Student: What is the starting design, and how does it sit on its target?

Tutor: It is an antibody Fv facing a putative RNA-directed DNA polymerase from Pentapetalae, possibly just one domain of it. Every structure and binding outcome here is computed, and none is measured.

Student: So these are the sequences, numbered sequentially along each chain.

Target: MSKFDIEKFDGKINFSIWRVQMRVVLIQGRLKKALDGKSKKPASMTDDQWDELDEKALSIIQLCLSKEILREVANEETDAALWLKLEALYMTKSLANKLRLKERLYTFRMVEGTPI

Starting design: VH: DVQLQESGPSLVKPSQTLSLTCSVTGDSIKYDFLSWIRKFPGNRLEYMGYVGPNGRTQYNPSLKSRISITRDTSKNQYYLDLNSVTTEDTATYYCANMNDDYWGQGTLVTVSA VL: DIVLTQSPATLSVTPGNSVSLSCRASQSVYRDLHWYQQKSHESPRLLIKAASTRMSGIPSRFSGSGSGTDFTLSINSVETEDFGMYFCQQVLDLNYTFGGGTKLEIK

I'll mark antibody residues HC or LC for the heavy or light chain, and leave target residues unprefixed. What touches what?

Tutor: The heavy chain lies along a helical face. HC F33 rests against S59, Q62 and L63, and HC Y31 against L70, R71 and A74. HC D27 and HC D32 form salt bridges with K67, and HC R56 forms one with E55. The light chain meets the N-terminal loop from S2 to D5, while LC Y30 touches Q28 and LC L94 touches K56 and I60.

Student: What happens with HC F33A/P53I?

Tutor: That candidate ranks far worse. Originally the CDR-H1 phenylalanine covers S59, Q62 and L63, and the CDR-H2 proline touches Q62. After the edits, no reliable binding arrangement emerges. Losing the ring plausibly leaves a gap, but the two edits can't be separated here.

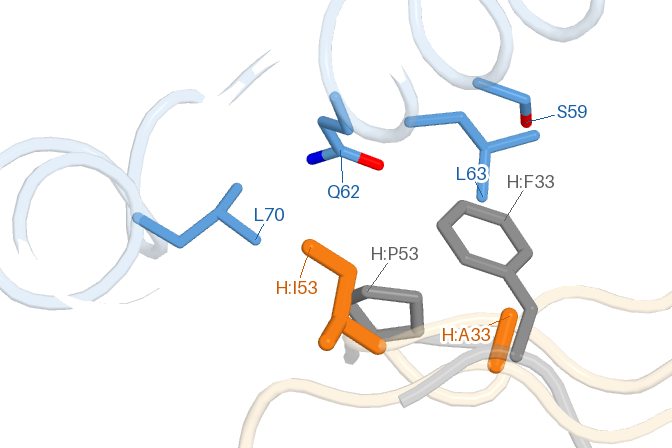
HC F33A/P53I near S59, Q62, L63 and L70, with old side chains gray, new ones orange and target residues blue. Throughout, dashed lines are the polar contacts of just the one model drawn; a bond that most other predictions lack is treated as absent in the text.

Student: And HC Y31F with LC L94R?

Tutor: The pair is predicted to bind far more weakly, and its placement is uncertain. One edit removes a hydroxyl from the ring beside L70, R71 and A74. The other puts a positive charge in CDR-L3, where leucine meets K56 and I60. Repulsion from K56 is possible, though unproven.

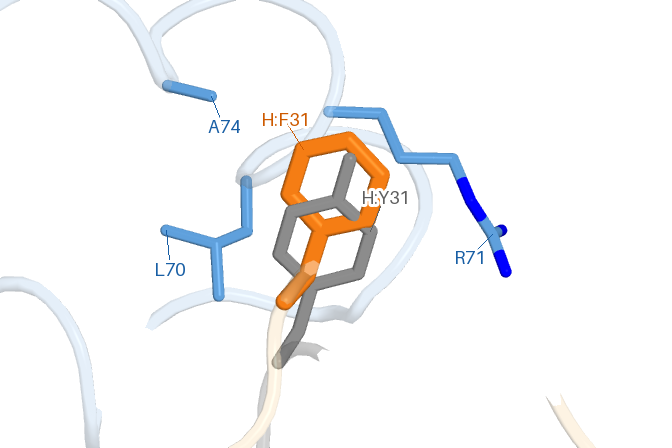
HC Y31F beside L70, R71 and A74.

Student: How does LC Y30R fare?

Tutor: It is a much poorer predicted binder. In CDR-L1, arginine keeps tyrosine's contact with Q28 and even adds a hydrogen bond, so the contacts don't explain the drop. Perhaps a flat ring suits this spot better than a flexible, charged chain.

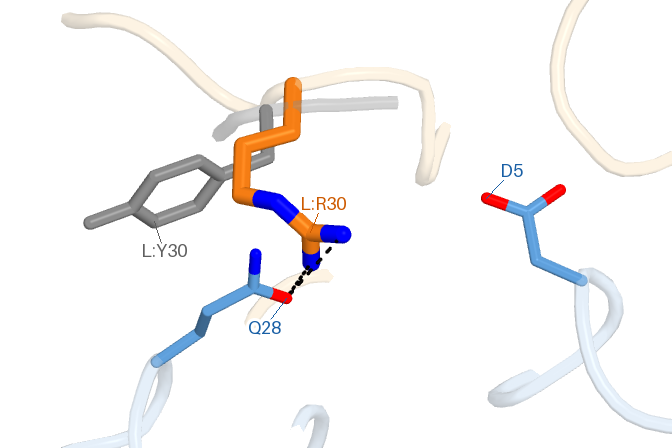
LC Y30R with D5 and Q28.

Student: What about HC P53Y?

Tutor: It is predicted to impair binding severely. Tyrosine reaches beyond Q62 to L70 and A74, but HC N54 loses its hydrogen bond to the A74 backbone, and HC N99 leaves L63. The bulky ring may push its neighbors out of position.

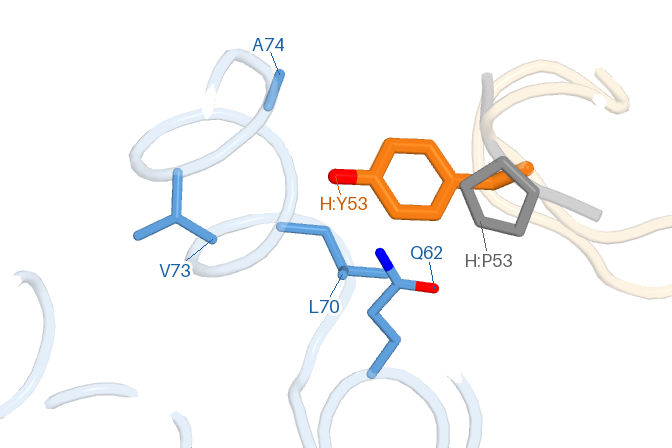
HC P53Y among Q62, L70, V73 and A74.

Student: Does HC F33I/N54Y change things?

Tutor: Yes, it ranks far worse and has no dependable docked structure. A branched side chain replaces the ring over S59, Q62 and L63, while a large ring replaces the CDR-H2 asparagine that bonds to A74. Either could spoil the fit.

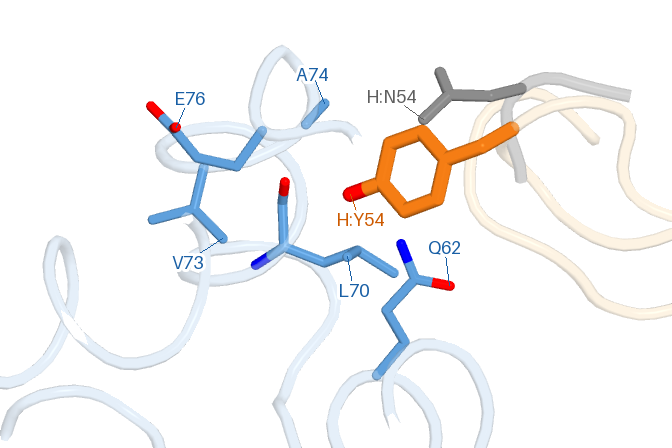
HC N54Y, laid onto the earlier design's pose, near Q62, L70, V73, A74 and E76.

Student: What comes of HC Y31K with LC Y30D?

Tutor: This candidate is predicted to bind much more weakly, with no trustworthy arrangement to inspect. Both tyrosines give way to charges, one beside L70, R71 and A74, the other beside Q28. Lost ring surface may matter, as may lysine's nearness to R71, but neither edit is isolated.

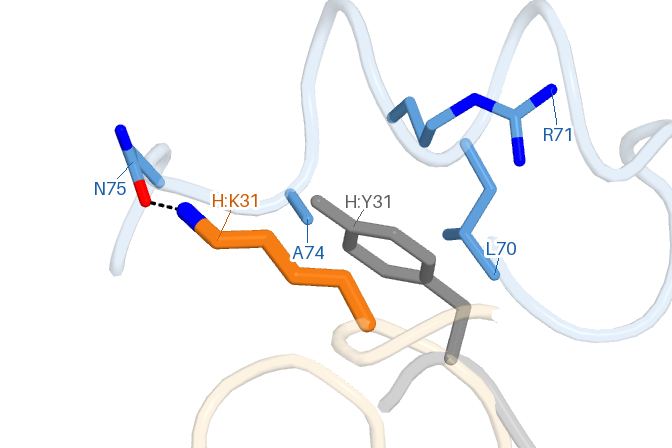
HC Y31K near L70, R71, A74 and N75.

Student: And LC L94S?

Tutor: It ranks worse. Serine holds no lasting contact where leucine leans on K56 and I60. HC R56 gains contacts with D54 and E55, while HC N54 loses its bond to A74. I infer that position 94 needs enough hydrocarbon to reach the helix.

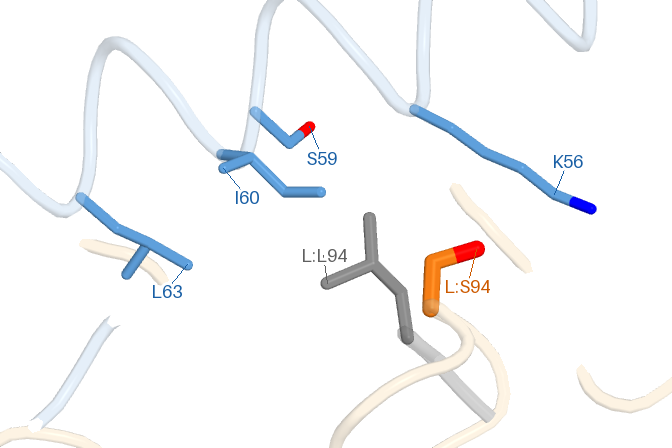
LC L94S facing K56, S59, I60 and L63.

Student: What does LC A50R do?

Tutor: It is predicted to impair binding greatly. The CDR-L2 alanine only grazes S2, F4 and D5. Arginine presses against F4 and D5, hydrogen-bonds to the F4 backbone and forms a salt bridge with D5. Those favorable-looking contacts leave the outcome unexplained, though burying a large charged group may be costly.

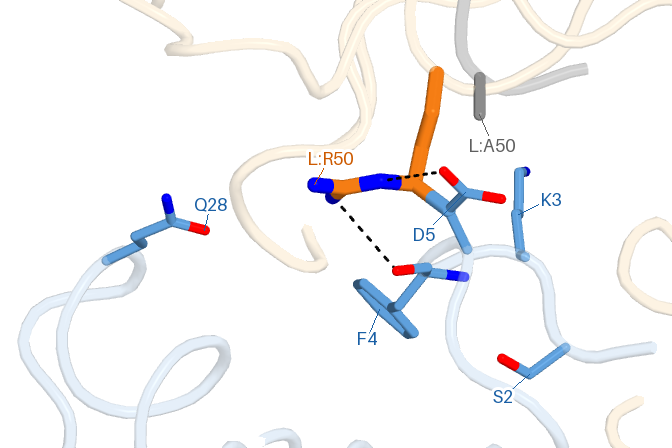
LC A50R with S2, K3, F4, D5 and Q28.

Student: How about HC F33L by itself?

Tutor: It is a far poorer predicted binder, with no clear placement on the target. Leucine is still hydrophobic, so this single edit suggests that the patch of S59, Q62 and L63 needs the ring's breadth or flatness. The starting design remains the best design so far.

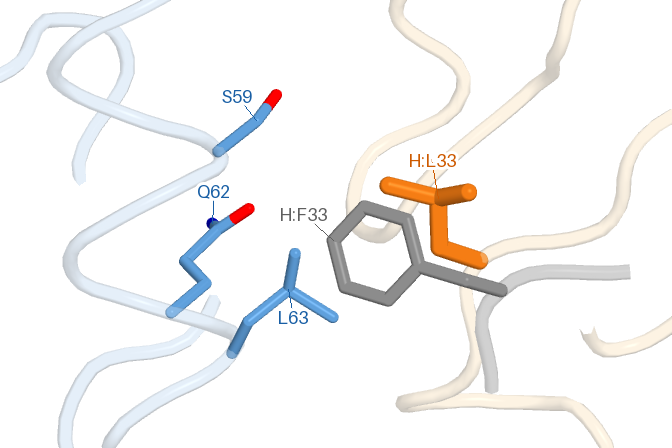
HC F33L beside S59, Q62 and L63.

Student: What happens with HC Q58L and LC D32N?

Tutor: Together they are predicted to bind more tightly. In CDR-H2, glutamine has no lasting target contact, whereas leucine lies against K56, whose long hydrocarbon stem can suit it. In CDR-L1, asparagine gives up aspartate's contacts with S2 and salt bridge with K3, and hydrogen-bonds to Q28 instead.

Elsewhere, HC M98 replaces HC N99 against L63, HC R56 settles against E55, and LC L92 meets G29. Neither edit can take the credit alone. Both carry forward in the best design so far.

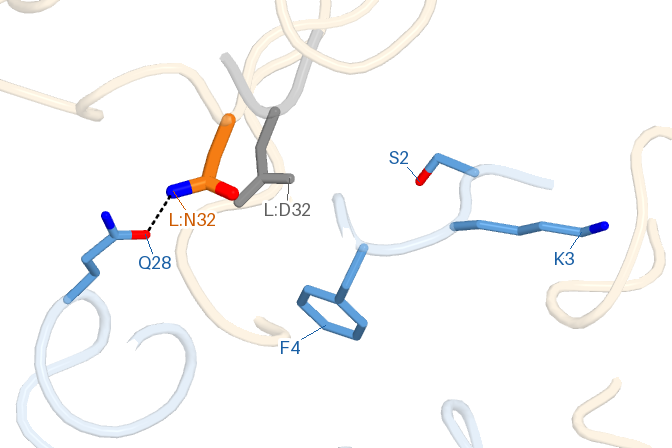
LC D32N with S2, K3, F4 and Q28.

Student: On that background, what does HC P53I do?

Tutor: It ranks about the same. Proline now only brushes Q62 and L70, while isoleucine contacts both, plus A74. HC D100 gains a salt bridge with K8, LC V91 meets F4, and HC N99 takes L63 back from HC M98, but LC L92 leaves G29. These exchanges may cancel out, and the edit isn't kept. Its tolerance here points toward HC F33A as the problem in the earlier pair.

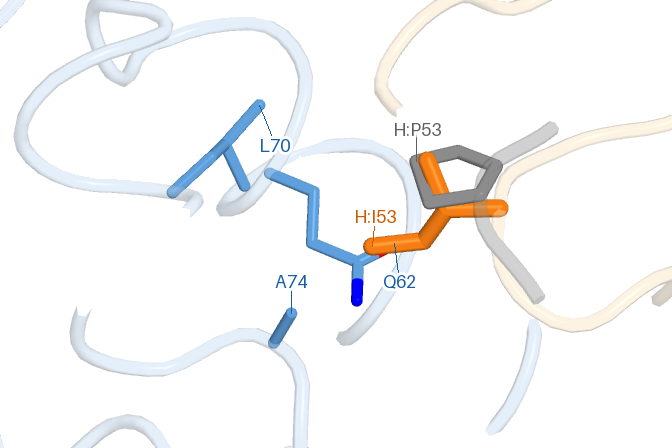
HC P53I near Q62, L70 and A74.

Student: And HC D32K?

Tutor: It is predicted to bind far more weakly, and no convincing complex forms. The CDR-H1 aspartate pairs with K67, so lysine probably turns an attraction into a repulsion.

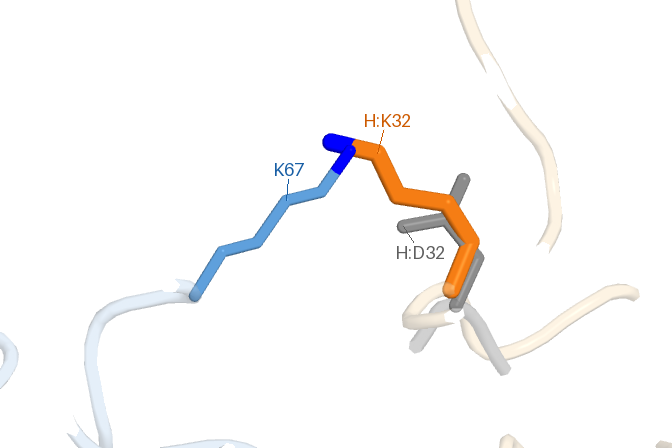
HC D32K, laid onto the earlier design's pose, beside K67.

Student: How does LC Y30F compare?

Tutor: Predicted binding is essentially unchanged. Phenylalanine lies against Q28 as tyrosine does. Together with the arginine result, this suggests the ring matters and the hydroxyl is dispensable. Tyrosine stays.

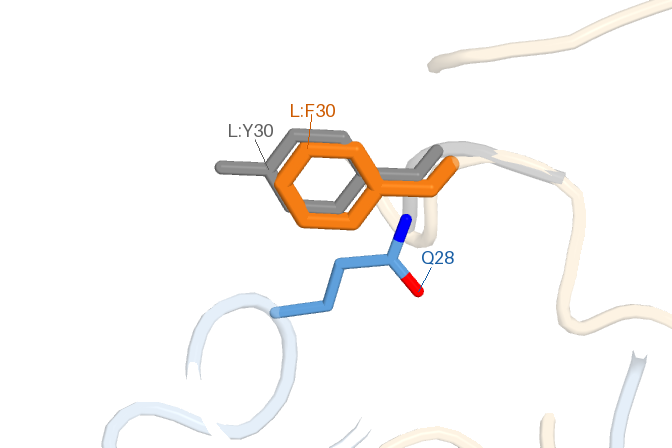
LC Y30F next to Q28.

Student: What about LC N32H?

Tutor: It is a comparable predicted binder, so asparagine remains. Histidine preserves the hydrogen bond to Q28 and adds contact with V25. Either polar side chain seems able to partner Q28, and the extra reach brings no evident gain.

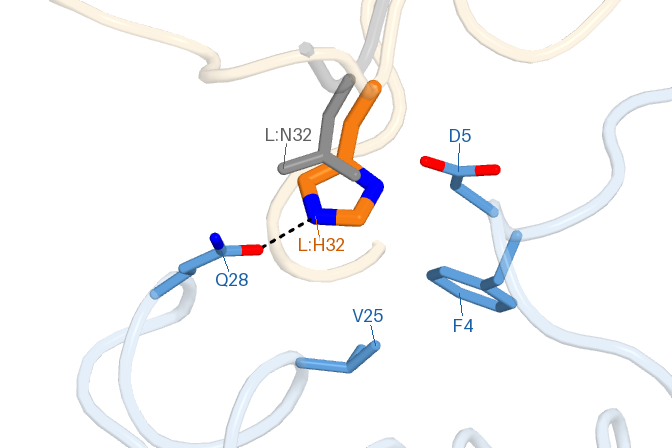
LC N32H with F4, D5, V25 and Q28.

Student: And HC S35Q/N99S?

Tutor: The ranking hardly moves, and neither edit is kept. Position 35 in CDR-H1 makes no persistent target contact with either residue. In CDR-H3, asparagine skims K8 and L63, and serine skims those plus M1 and K3. HC N54 loses its bond to A74, so that bond appears nonessential.

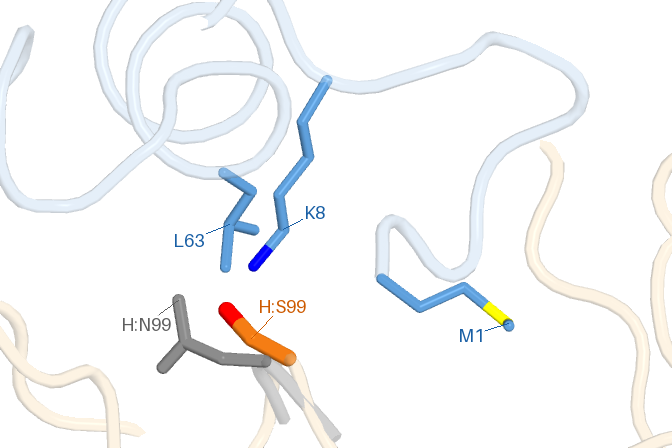
HC N99S near M1, K8 and L63.

Student: What does LC L94I give?

Tutor: It is predicted to bind about as tightly. Isoleucine keeps the contact with K56 but drops I60. Unlike serine, it apparently supplies enough hydrophobic bulk. Leucine stays.

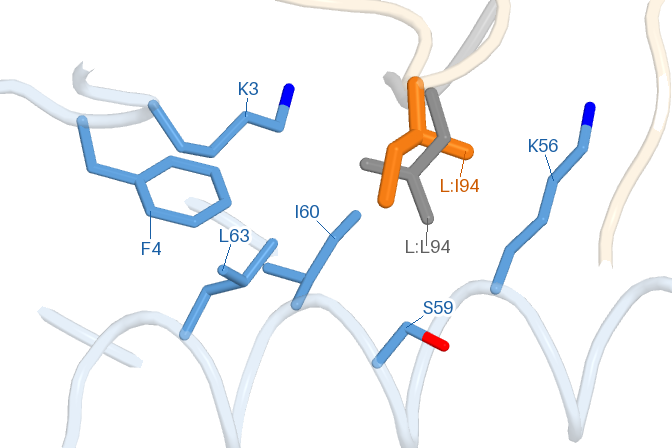
LC L94I with K3, F4, K56, S59, I60 and L63.

Student: How does HC S28N/Y31F fare?

Tutor: It ranks level with the best design so far and isn't adopted. At position 28 in CDR-H1, both residues merely graze K67. Phenylalanine keeps tyrosine's contacts with L70, R71 and A74, so the hydroxyl seems unnecessary. That casts suspicion on LC L94R in the earlier pair, although the backgrounds differ.

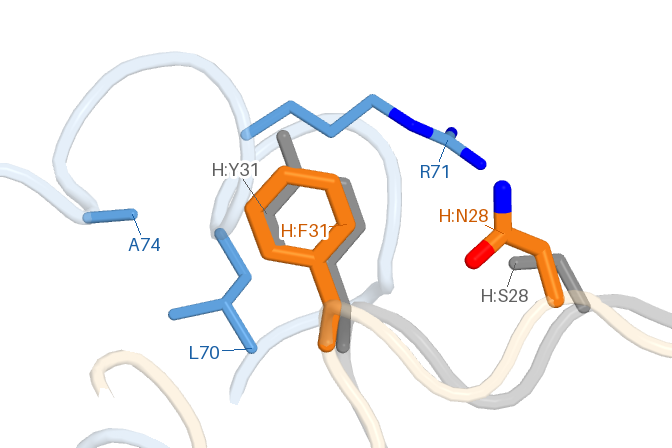
HC S28N/Y31F, with L70, R71 and A74 drawn.

Student: And HC T57S?

Tutor: It is predicted to improve binding and is carried forward. The CDR-H2 threonine only brushes E55, and serine has no sustained contact at all. The gains lie elsewhere: HC N54 switches its hydrogen bond from A74 to E55, HC L58 also meets E55, and framework residue HC K64 forms a salt bridge with E52. Removing threonine's methyl group may let the loop settle differently.

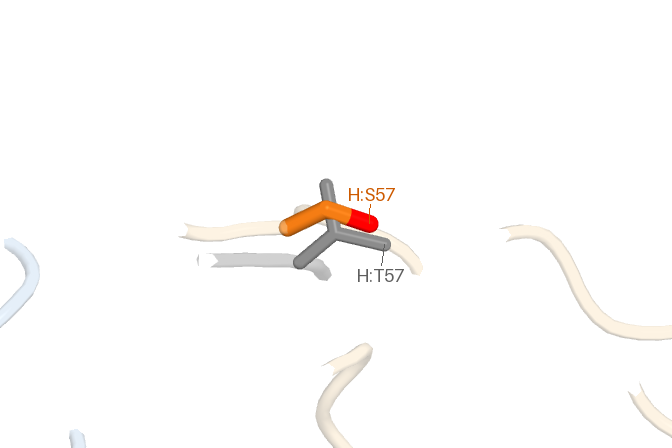
HC T57S, with no target residue close enough to be drawn.

Student: Which design is best overall?

Tutor: The one carrying HC T57S/Q58L and LC D32N. It ranks far better than the start, and its interface is predicted with confidence.

Final design: VH: DVQLQESGPSLVKPSQTLSLTCSVTGDSIKYDFLSWIRKFPGNRLEYMGYVGPNGRSLYNPSLKSRISITRDTSKNQYYLDLNSVTTEDTATYYCANMNDDYWGQGTLVTVSA VL: DIVLTQSPATLSVTPGNSVSLSCRASQSVYRNLHWYQQKSHESPRLLIKAASTRMSGIPSRFSGSGSGTDFTLSINSVETEDFGMYFCQQVLDLNYTFGGGTKLEIK

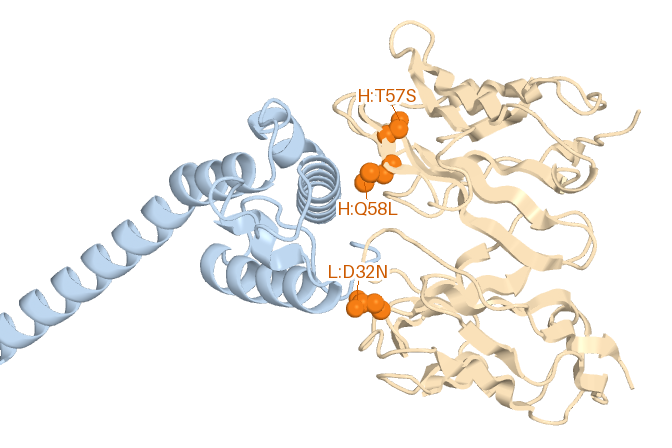
The whole final complex, with the target pale blue, the binder pale orange and side chains that differ from the start as orange spheres.

Student: So what does this target want from a binder?

Tutor: The predictions favor phenylalanine at HC 33 over S59, Q62 and L63, and aromatic rings at HC 31 against L70, R71 and A74 and at LC 30 against Q28. They favor negative charge facing K67, supplied by HC D27 and HC D32, and a leucine-sized hydrophobic side chain at LC 94 against K56.

They also favor leucine at HC 58 together with asparagine or histidine at LC 32 to bond with Q28. Serine at HC 57 appears to help HC N54, HC L58 and HC K64 engage the acidic patch of E52 and E55, alongside HC R56.

Avoid removing the ring at HC 33, reversing the charge at HC 32, shrinking LC 94 to serine, or placing tyrosine at HC 53 or arginine at LC 30 or LC 50. Those last three all add contacts at the edited position yet rank far worse, so judge each edit by how the whole interface responds.